Side chain replacements in a nanobody against a Ruminococcus HicB family protein

The target is a predicted nuclease of the RNase H fold, HicB family, from Ruminococcus, possibly a single domain of it: MAKYAYPAIFKAEKSGYSVSFPDISGCFTQGDTLEEAKDNSKDALCLMLYDIEEKGEAIPEVSKLKEIQAKCKDIACIINCDTSEYRSHFKKLGLH

The starting nanobody, numbered sequentially rather than by an antibody scheme, is: QVQLVESGGGLVQAGGSLRLSCTASGRTSSIRSRAWFRQAPGKEREFLATVFKAIDMQYYMDSVKGRFTISRDKGKNTVYLQMDSLKPEDTAVYYCTADSFGDDDIEYWGQGTQVTVSS

Structure prediction before any mutation:
Amino acid sequence: MAKYAYPAIFKAEKSGYSVSFPDISGCFTQGDTLEEAKDNSKDALCLMLYDIEEKGEAIPEVSKLKEIQAKCKDIACIINCDTSEYRSHFKKLGLH
Amino acid sequence: QVQLVESGGGLVQAGGSLRLSCTASGRTSSIRSRAWFRQAPGKEREFLATVFKAIDMQYYMDSVKGRFTISRDKGKNTVYLQMDSLKPEDTAVYYCTADSFGDDDIEYWGQGTQVTVSS
Repeated sequence: MAKYAYPAIFKAEKSGYSVSFPDISGCFTQGDTLEEAKDNSKDALCLMLYDIEEKGEAIPEVSKLKEIQAKCKDIACIINCDTSEYRSHFKKLGLH
Repeated sequence: QVQLVESGGGLVQAGGSLRLSCTASGRTSSIRSRAWFRQAPGKEREFLATVFKAIDMQYYMDSVKGRFTISRDKGKNTVYLQMDSLKPEDTAVYYCTADSFGDDDIEYWGQGTQVTVSS
């Protein structure tokens, strides 16, 4: 069971928010509202980290929120996830 | 609250291809993943492939990896299963699913579409 916390950047768009994780390559999502974007960011982070765990790859180092926020004017916050939810789901499917 | 309608099944010769479609309607906001399963006569239901809402990632069972491709239609509630290099053992009823897993953990199933692969 693994719990993680990573900073995410929420960039306001014309009709919603786009989300990126500076420390996790390829981890992007979006939402029509900030609430939806936060929910999706949690799922995106969890799935990406689950995938890293299953491949046996190194877990990315976590940047400090203060340093991330200093580099942009967008909303930056910590997103928490627990990969056990996804592990249970994949076991139900039969993937392990 | 969520309805799933599969289409695209049929009869095809071995080595051929089919593309299955599955359109979701209703209250889809809680759906976090979509998947395809199949069930051949006398066999247990078998997971094939899944794709996720929040991020464009796909997972496949080894038996179909490289031959089957799951994808989502951007902006629509439709997922596809592209099936290539079909074999007689792929003959089954194919089901699409939608899953909210986690706290509300509701799993929706379509009625299924028959795929028959002749030798």

All structures here are computed, and every binding outcome is inferred from them rather than measured.

The first step is D99E in the nanobody's CDR3, and my guess from the models is that it strengthens binding. Asp99 rests against target His89 and forms a salt bridge with target Lys92. Glutamate carries the same charge one carbon farther out and makes a hydrogen bond to His89 instead. Among other shifts, binder Lys53 gains a salt bridge to target Glu36, while binder Arg32 loses one to target Glu85, so the longer reach may be only part of the explanation. This variant becomes the parent, the design on which further replacements are made and judged.

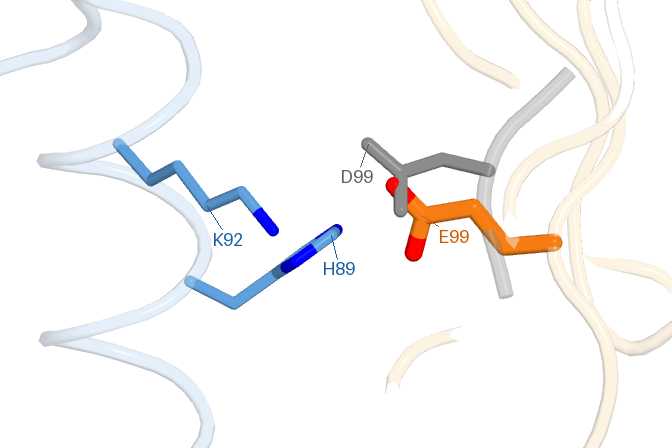
D99E beside target His89 and Lys92, with the old side chain in gray, the new one in orange and target residues in blue. Dashes in these pictures mark polar contacts in a single prediction; the text follows the consensus of the predictions, so the two can differ.

In the A54L variant, altered in CDR2, predicted recognition of the target is far poorer. Ala54 fits against target Asn40, Asp43 and Ala44 while its backbone hydrogen bonds to target Thr29. Leucine loses both that bond and the Ala44 contact, probably because its bulk pushes the loop away.

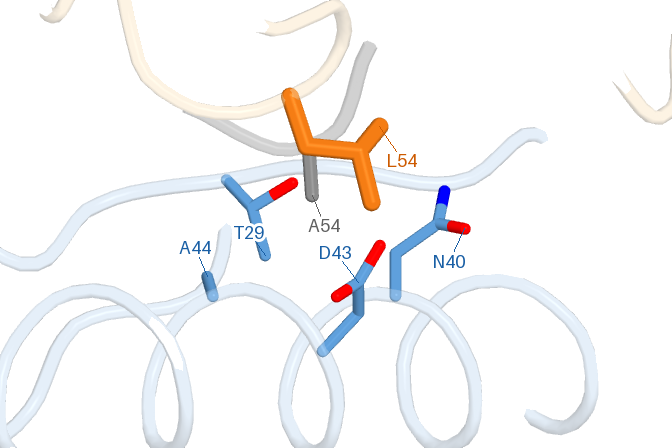
A54L with target Thr29, Asn40, Asp43 and Ala44.

Binding-wise, the R32N variant in CDR1 is predicted to be severely impaired. Arg32 forms a salt bridge with target Asp43 and a hydrogen bond with target Tyr86. The short, neutral asparagine manages only a hydrogen bond to Asp43, apparently a poor substitute for a charge pair.

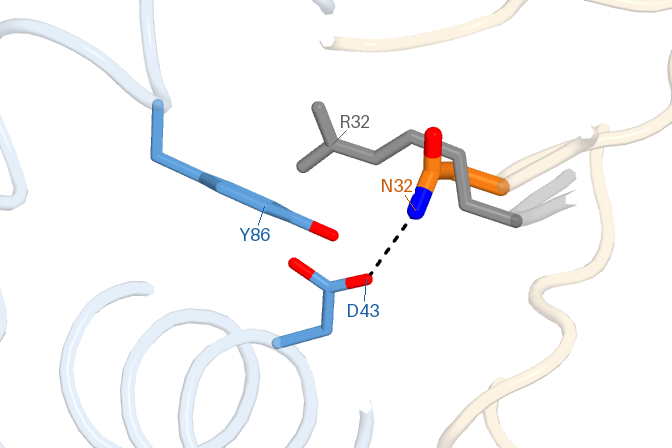
R32N with target Asp43 and Tyr86.

I expect D105S, in CDR3, to leave binding about unchanged. Aspartate and serine alike only graze target Lys92, so there seems little to lose. Binder Glu99 picks up a salt bridge to that lysine, and binder Arg32 one to target Glu85, without a net benefit. The parent keeps Asp105.

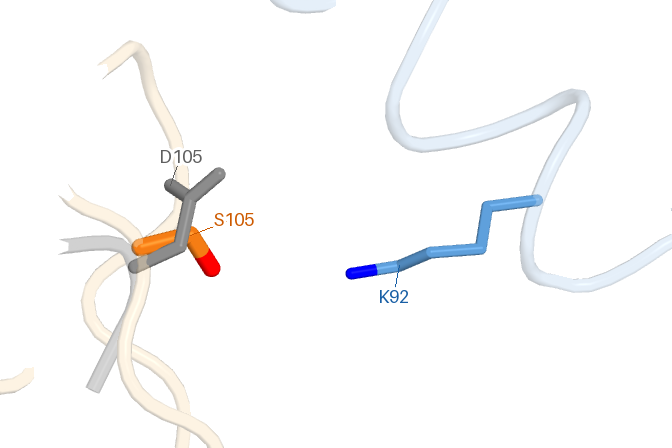
D105S with target Lys92.

With Y59N in CDR2, modelled recognition of the target is poorer. Tyr59 lies across target Leu47, Tyr50, Phe90 and Leu95 and hydrogen bonds to target Asp51. Asparagine retains only the Leu95 contact. A broad ring with a polar tip seems well suited to this hydrophobic patch with an acidic edge.

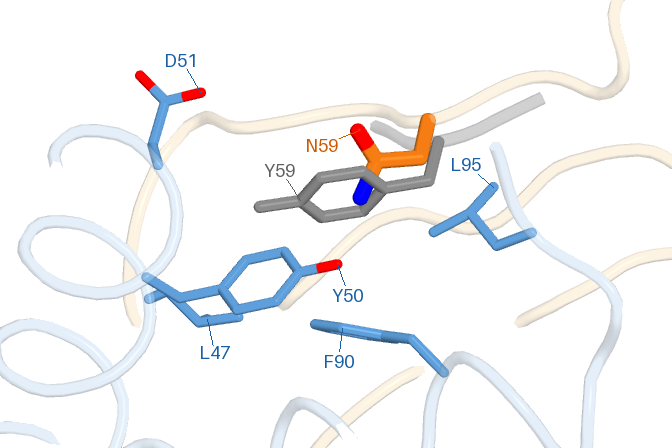
Y59N with target Leu47, Tyr50, Asp51, Phe90 and Leu95.

In computed binding, the R32M variant is heavily impaired. Methionine is long enough to touch target Asp43, but replaces neither arginine's salt bridge there nor its hydrogen bond to target Tyr86. Length without charge appears to be insufficient.

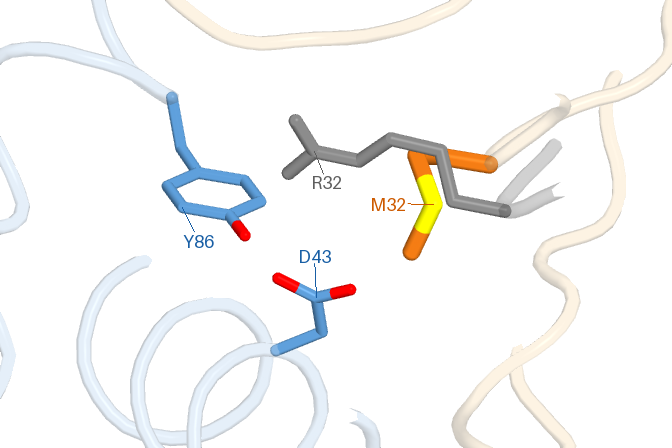
R32M with target Asp43 and Tyr86.

My prediction is that R32L weakens binding greatly. Leucine settles against target Asp43, Tyr86 and His89, and neighbouring binder Ser33 gains a hydrogen bond to His89. Arginine's polar bonds are gone, however, and a nonpolar group now sits beside a carboxylate. Touching more of the target does not seem to repay that loss.

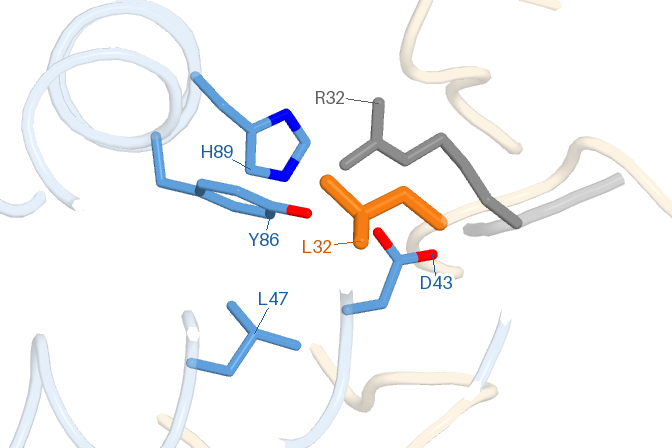
R32L with target Asp43, Leu47, Tyr86 and His89.

In the I55M variant, changed in CDR2, recognition is predicted to be poorer. Ile55 nestles among target Cys27, Ala44, Leu47 and Met48. Methionine is also hydrophobic but loses Leu47, which suggests that the branched shape of isoleucine fills this site better than a flexible straight chain.

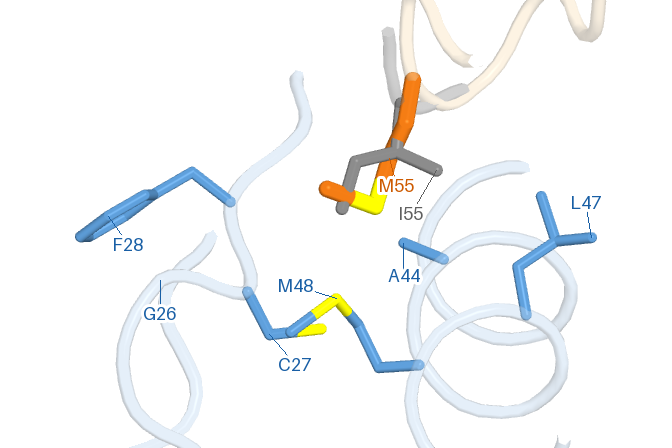
I55M with target Cys27, Ala44, Leu47 and Met48.

As for binding, the F52L variant in CDR2 is modelled as badly impaired. Leucine still meets target Leu47 and Phe90, as phenylalanine does, so its own contacts do not explain the drop. The cost may be indirect: binder Arg32 loses its hydrogen bond to target Tyr86, and binder Met57 comes away from target Leu47 and Asp51.

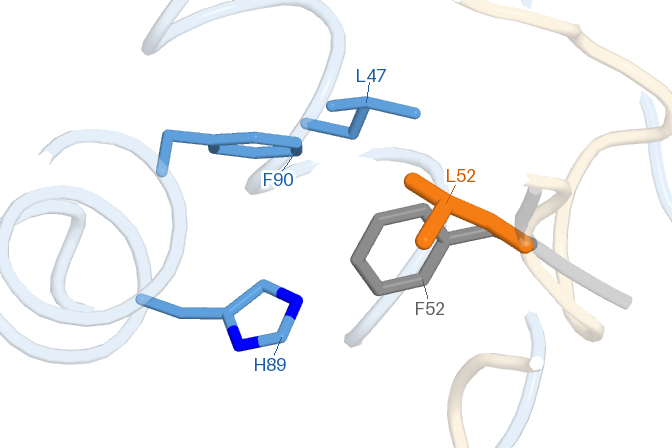
F52L with target Leu47, His89 and Phe90.

The next step is R32K, which I expect to leave binding much as it is. Lysine preserves the salt bridge to target Asp43 but gives up the hydrogen bond to target Tyr86. Set beside asparagine, methionine and leucine, this points to positive charge as the feature that matters here. With no clear gain, the parent retains arginine.

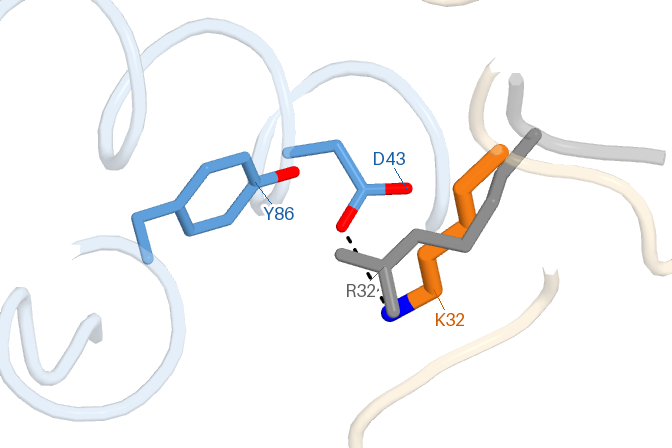
R32K with target Asp43 and Tyr86.

In the F52T variant, computed recognition of the target is poorer. The small threonine stays against target Leu47 but no longer reaches target Phe90, and binder Met61 loses touch with target Leu95. Reduced hydrophobic cover is a plausible cause, though it cannot explain why threonine fares less badly than leucine.

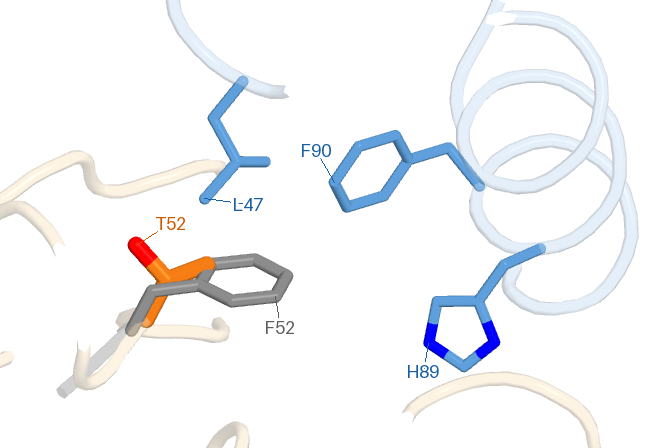
F52T with target Leu47, His89 and Phe90.

Binding-wise, the F52K variant is predicted to be greatly impaired. The complex cannot be modelled reliably, so there are no new contacts to interpret. Phenylalanine lies against target Leu47 and Phe90, and placing a charge among such nonpolar groups would probably be costly.

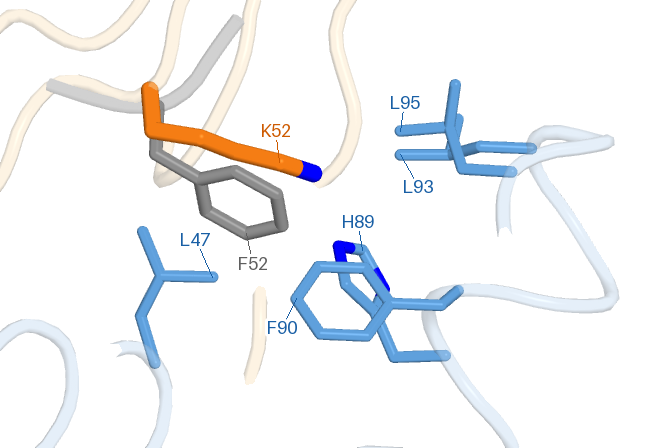
F52K with target Leu47, His89, Phe90, Leu93 and Leu95.

My guess from the models is that I55Y weakens binding sharply. Tyrosine keeps target Ala44, Leu47 and Met48 but loses Cys27, and binder Met57 slips off Leu47. Like methionine, the large ring covers only part of the site that isoleucine spans, again suggesting a demand for shape.

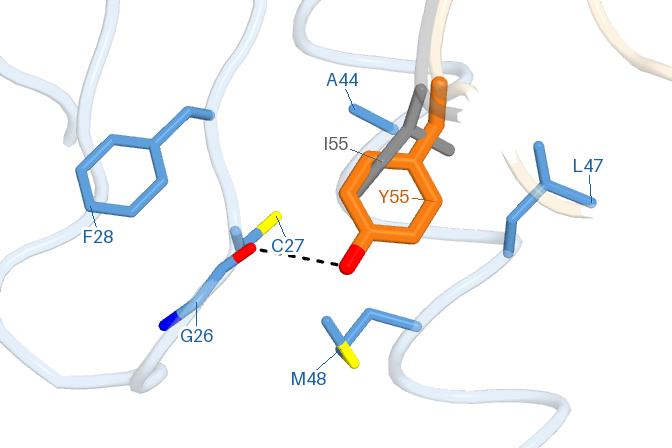
I55Y with target Cys27, Ala44, Leu47 and Met48.

With F52M, predicted recognition of the target is poorer. Methionine keeps the contacts with target Leu47 and Phe90, and the only loss is between binder Met61 and target Gly94, which explains little. Taken together, the replacements at position 52 suggest that a flat, rigid aromatic ring offers something the others cannot.

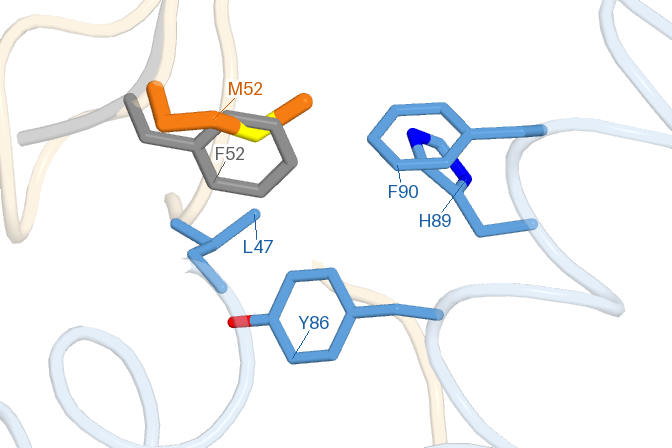
F52M with target Leu47, Tyr86, His89 and Phe90.

In modelled binding, the M57K variant in CDR2 is improved. Met57 lies along target Leu47, Met48 and Asp51. Lysine keeps all of these and adds a salt bridge to Asp51, which binder Tyr59 now also leans against. Its hydrocarbon stem probably does methionine's job while its charged tip pairs with the acid. M57K joins D99E in the new parent.

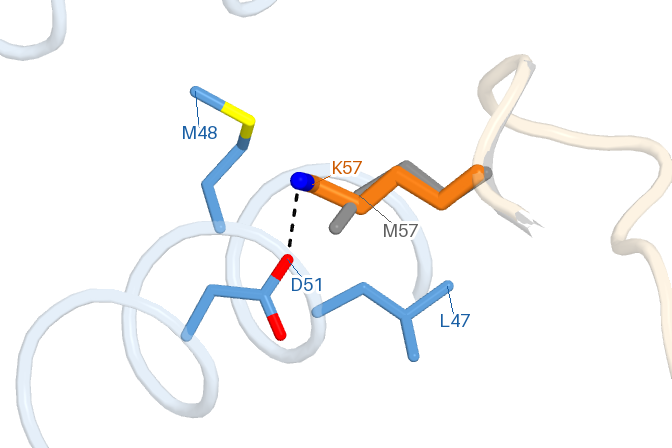
M57K with target Leu47, Met48 and Asp51.

I expect A54G to weaken binding relative to this parent. Glycine preserves the backbone hydrogen bond to target Thr29, but without alanine's methyl group it loses target Asn40, Asp43 and Ala44. Adjacent binder Ile55 also parts from target Cys27. Unfilled space and a more flexible loop are both plausible costs.

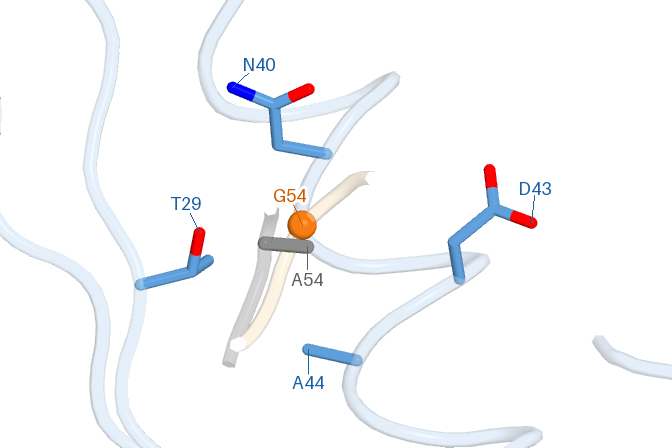
A54G with target Thr29, Asn40, Asp43 and Ala44.

In the A54N variant, recognition is computed to be poorer. Asparagine keeps alanine's contacts and even adds a hydrogen bond to target Asp43, so the cause may lie nearby. Binder Lys53 loses its salt bridge to target Glu36, while binder Lys57 leaves target Leu47 and approaches the like charge of target Lys55. The larger side chain may fit only at its neighbours' expense.

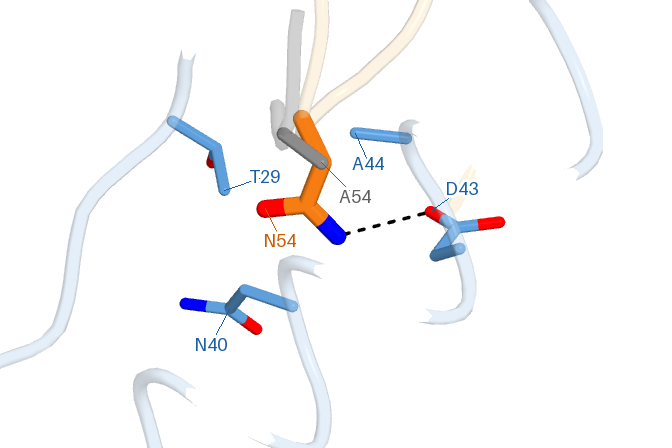
A54N with target Thr29, Asn40, Asp43 and Ala44.

Binding-wise, the S33E variant in CDR1 is predicted to be improved. Ser33 scarcely reaches target His89, whereas the longer glutamate both rests against it and hydrogen bonds to it. This seems to outweigh the loss of the contact between binder Ala54 and target Asp43 and of a salt bridge between binder Asp105 and target Lys92. The replacement is kept.

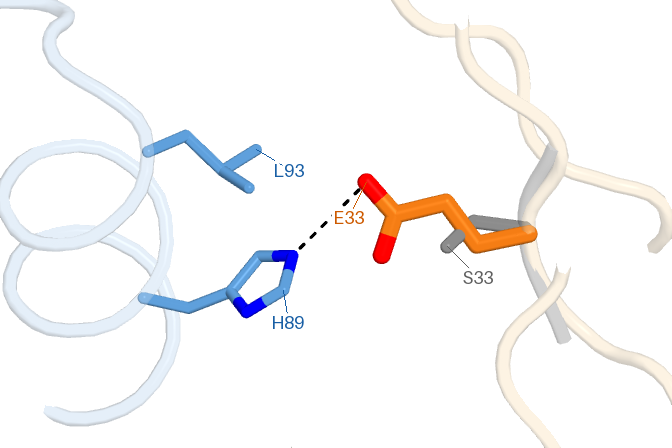
S33E with target His89 and Leu93.

The best design overall carries S33E, M57K and D99E. Its interface is modelled with confidence, and its predicted binding is far better than that of the starting nanobody. Its sequence is: QVQLVESGGGLVQAGGSLRLSCTASGRTSSIRERAWFRQAPGKEREFLATVFKAIDKQYYMDSVKGRFTISRDKGKNTVYLQMDSLKPEDTAVYYCTAESFGDDDIEYWGQGTQVTVSS

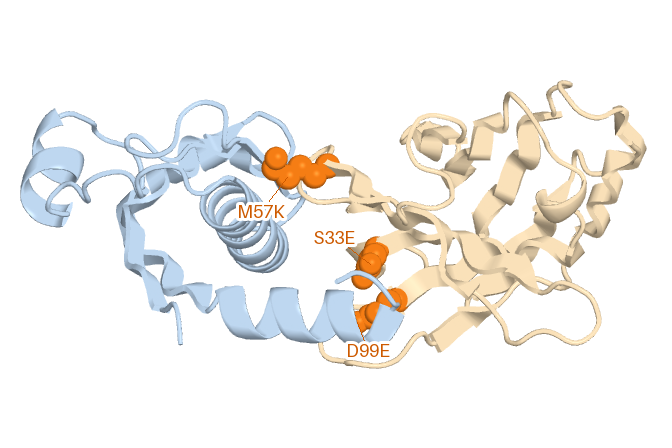
The whole final complex, with the target in pale blue, the binder in pale orange and the S33E, M57K and D99E side chains as orange spheres.

For this target, the predictions favor a closely fitted CDR2 over the hydrophobic surface around target Leu47, Met48 and Phe90. On the binder, that means aromatic rings at Phe52 and Tyr59, a branched aliphatic side chain at Ile55, and just a methyl group at Ala54, whose backbone bonds to target Thr29. Binder framework residues Phe47 and Met61 cover the target from Leu93 to Leu95, though neither is tested by replacement.

Around this core, the predictions favor long side chains that complement the target's polar groups. Binder position 32 calls for arginine or lysine facing target Asp43, position 57 for lysine facing target Asp51, and position 33 for glutamate reaching target His89. Binder Lys53, also untested, pairs with target Glu36. Glutamate is preferred to aspartate at binder position 99, although it is not among the final design's direct contacts, and position 105 tolerates serine.

The predictions disfavor removing the binder's positive charge at 32, giving up the rings at 52 or 59, enlarging or shrinking Ala54, and trading Ile55 for a longer or bulkier side chain.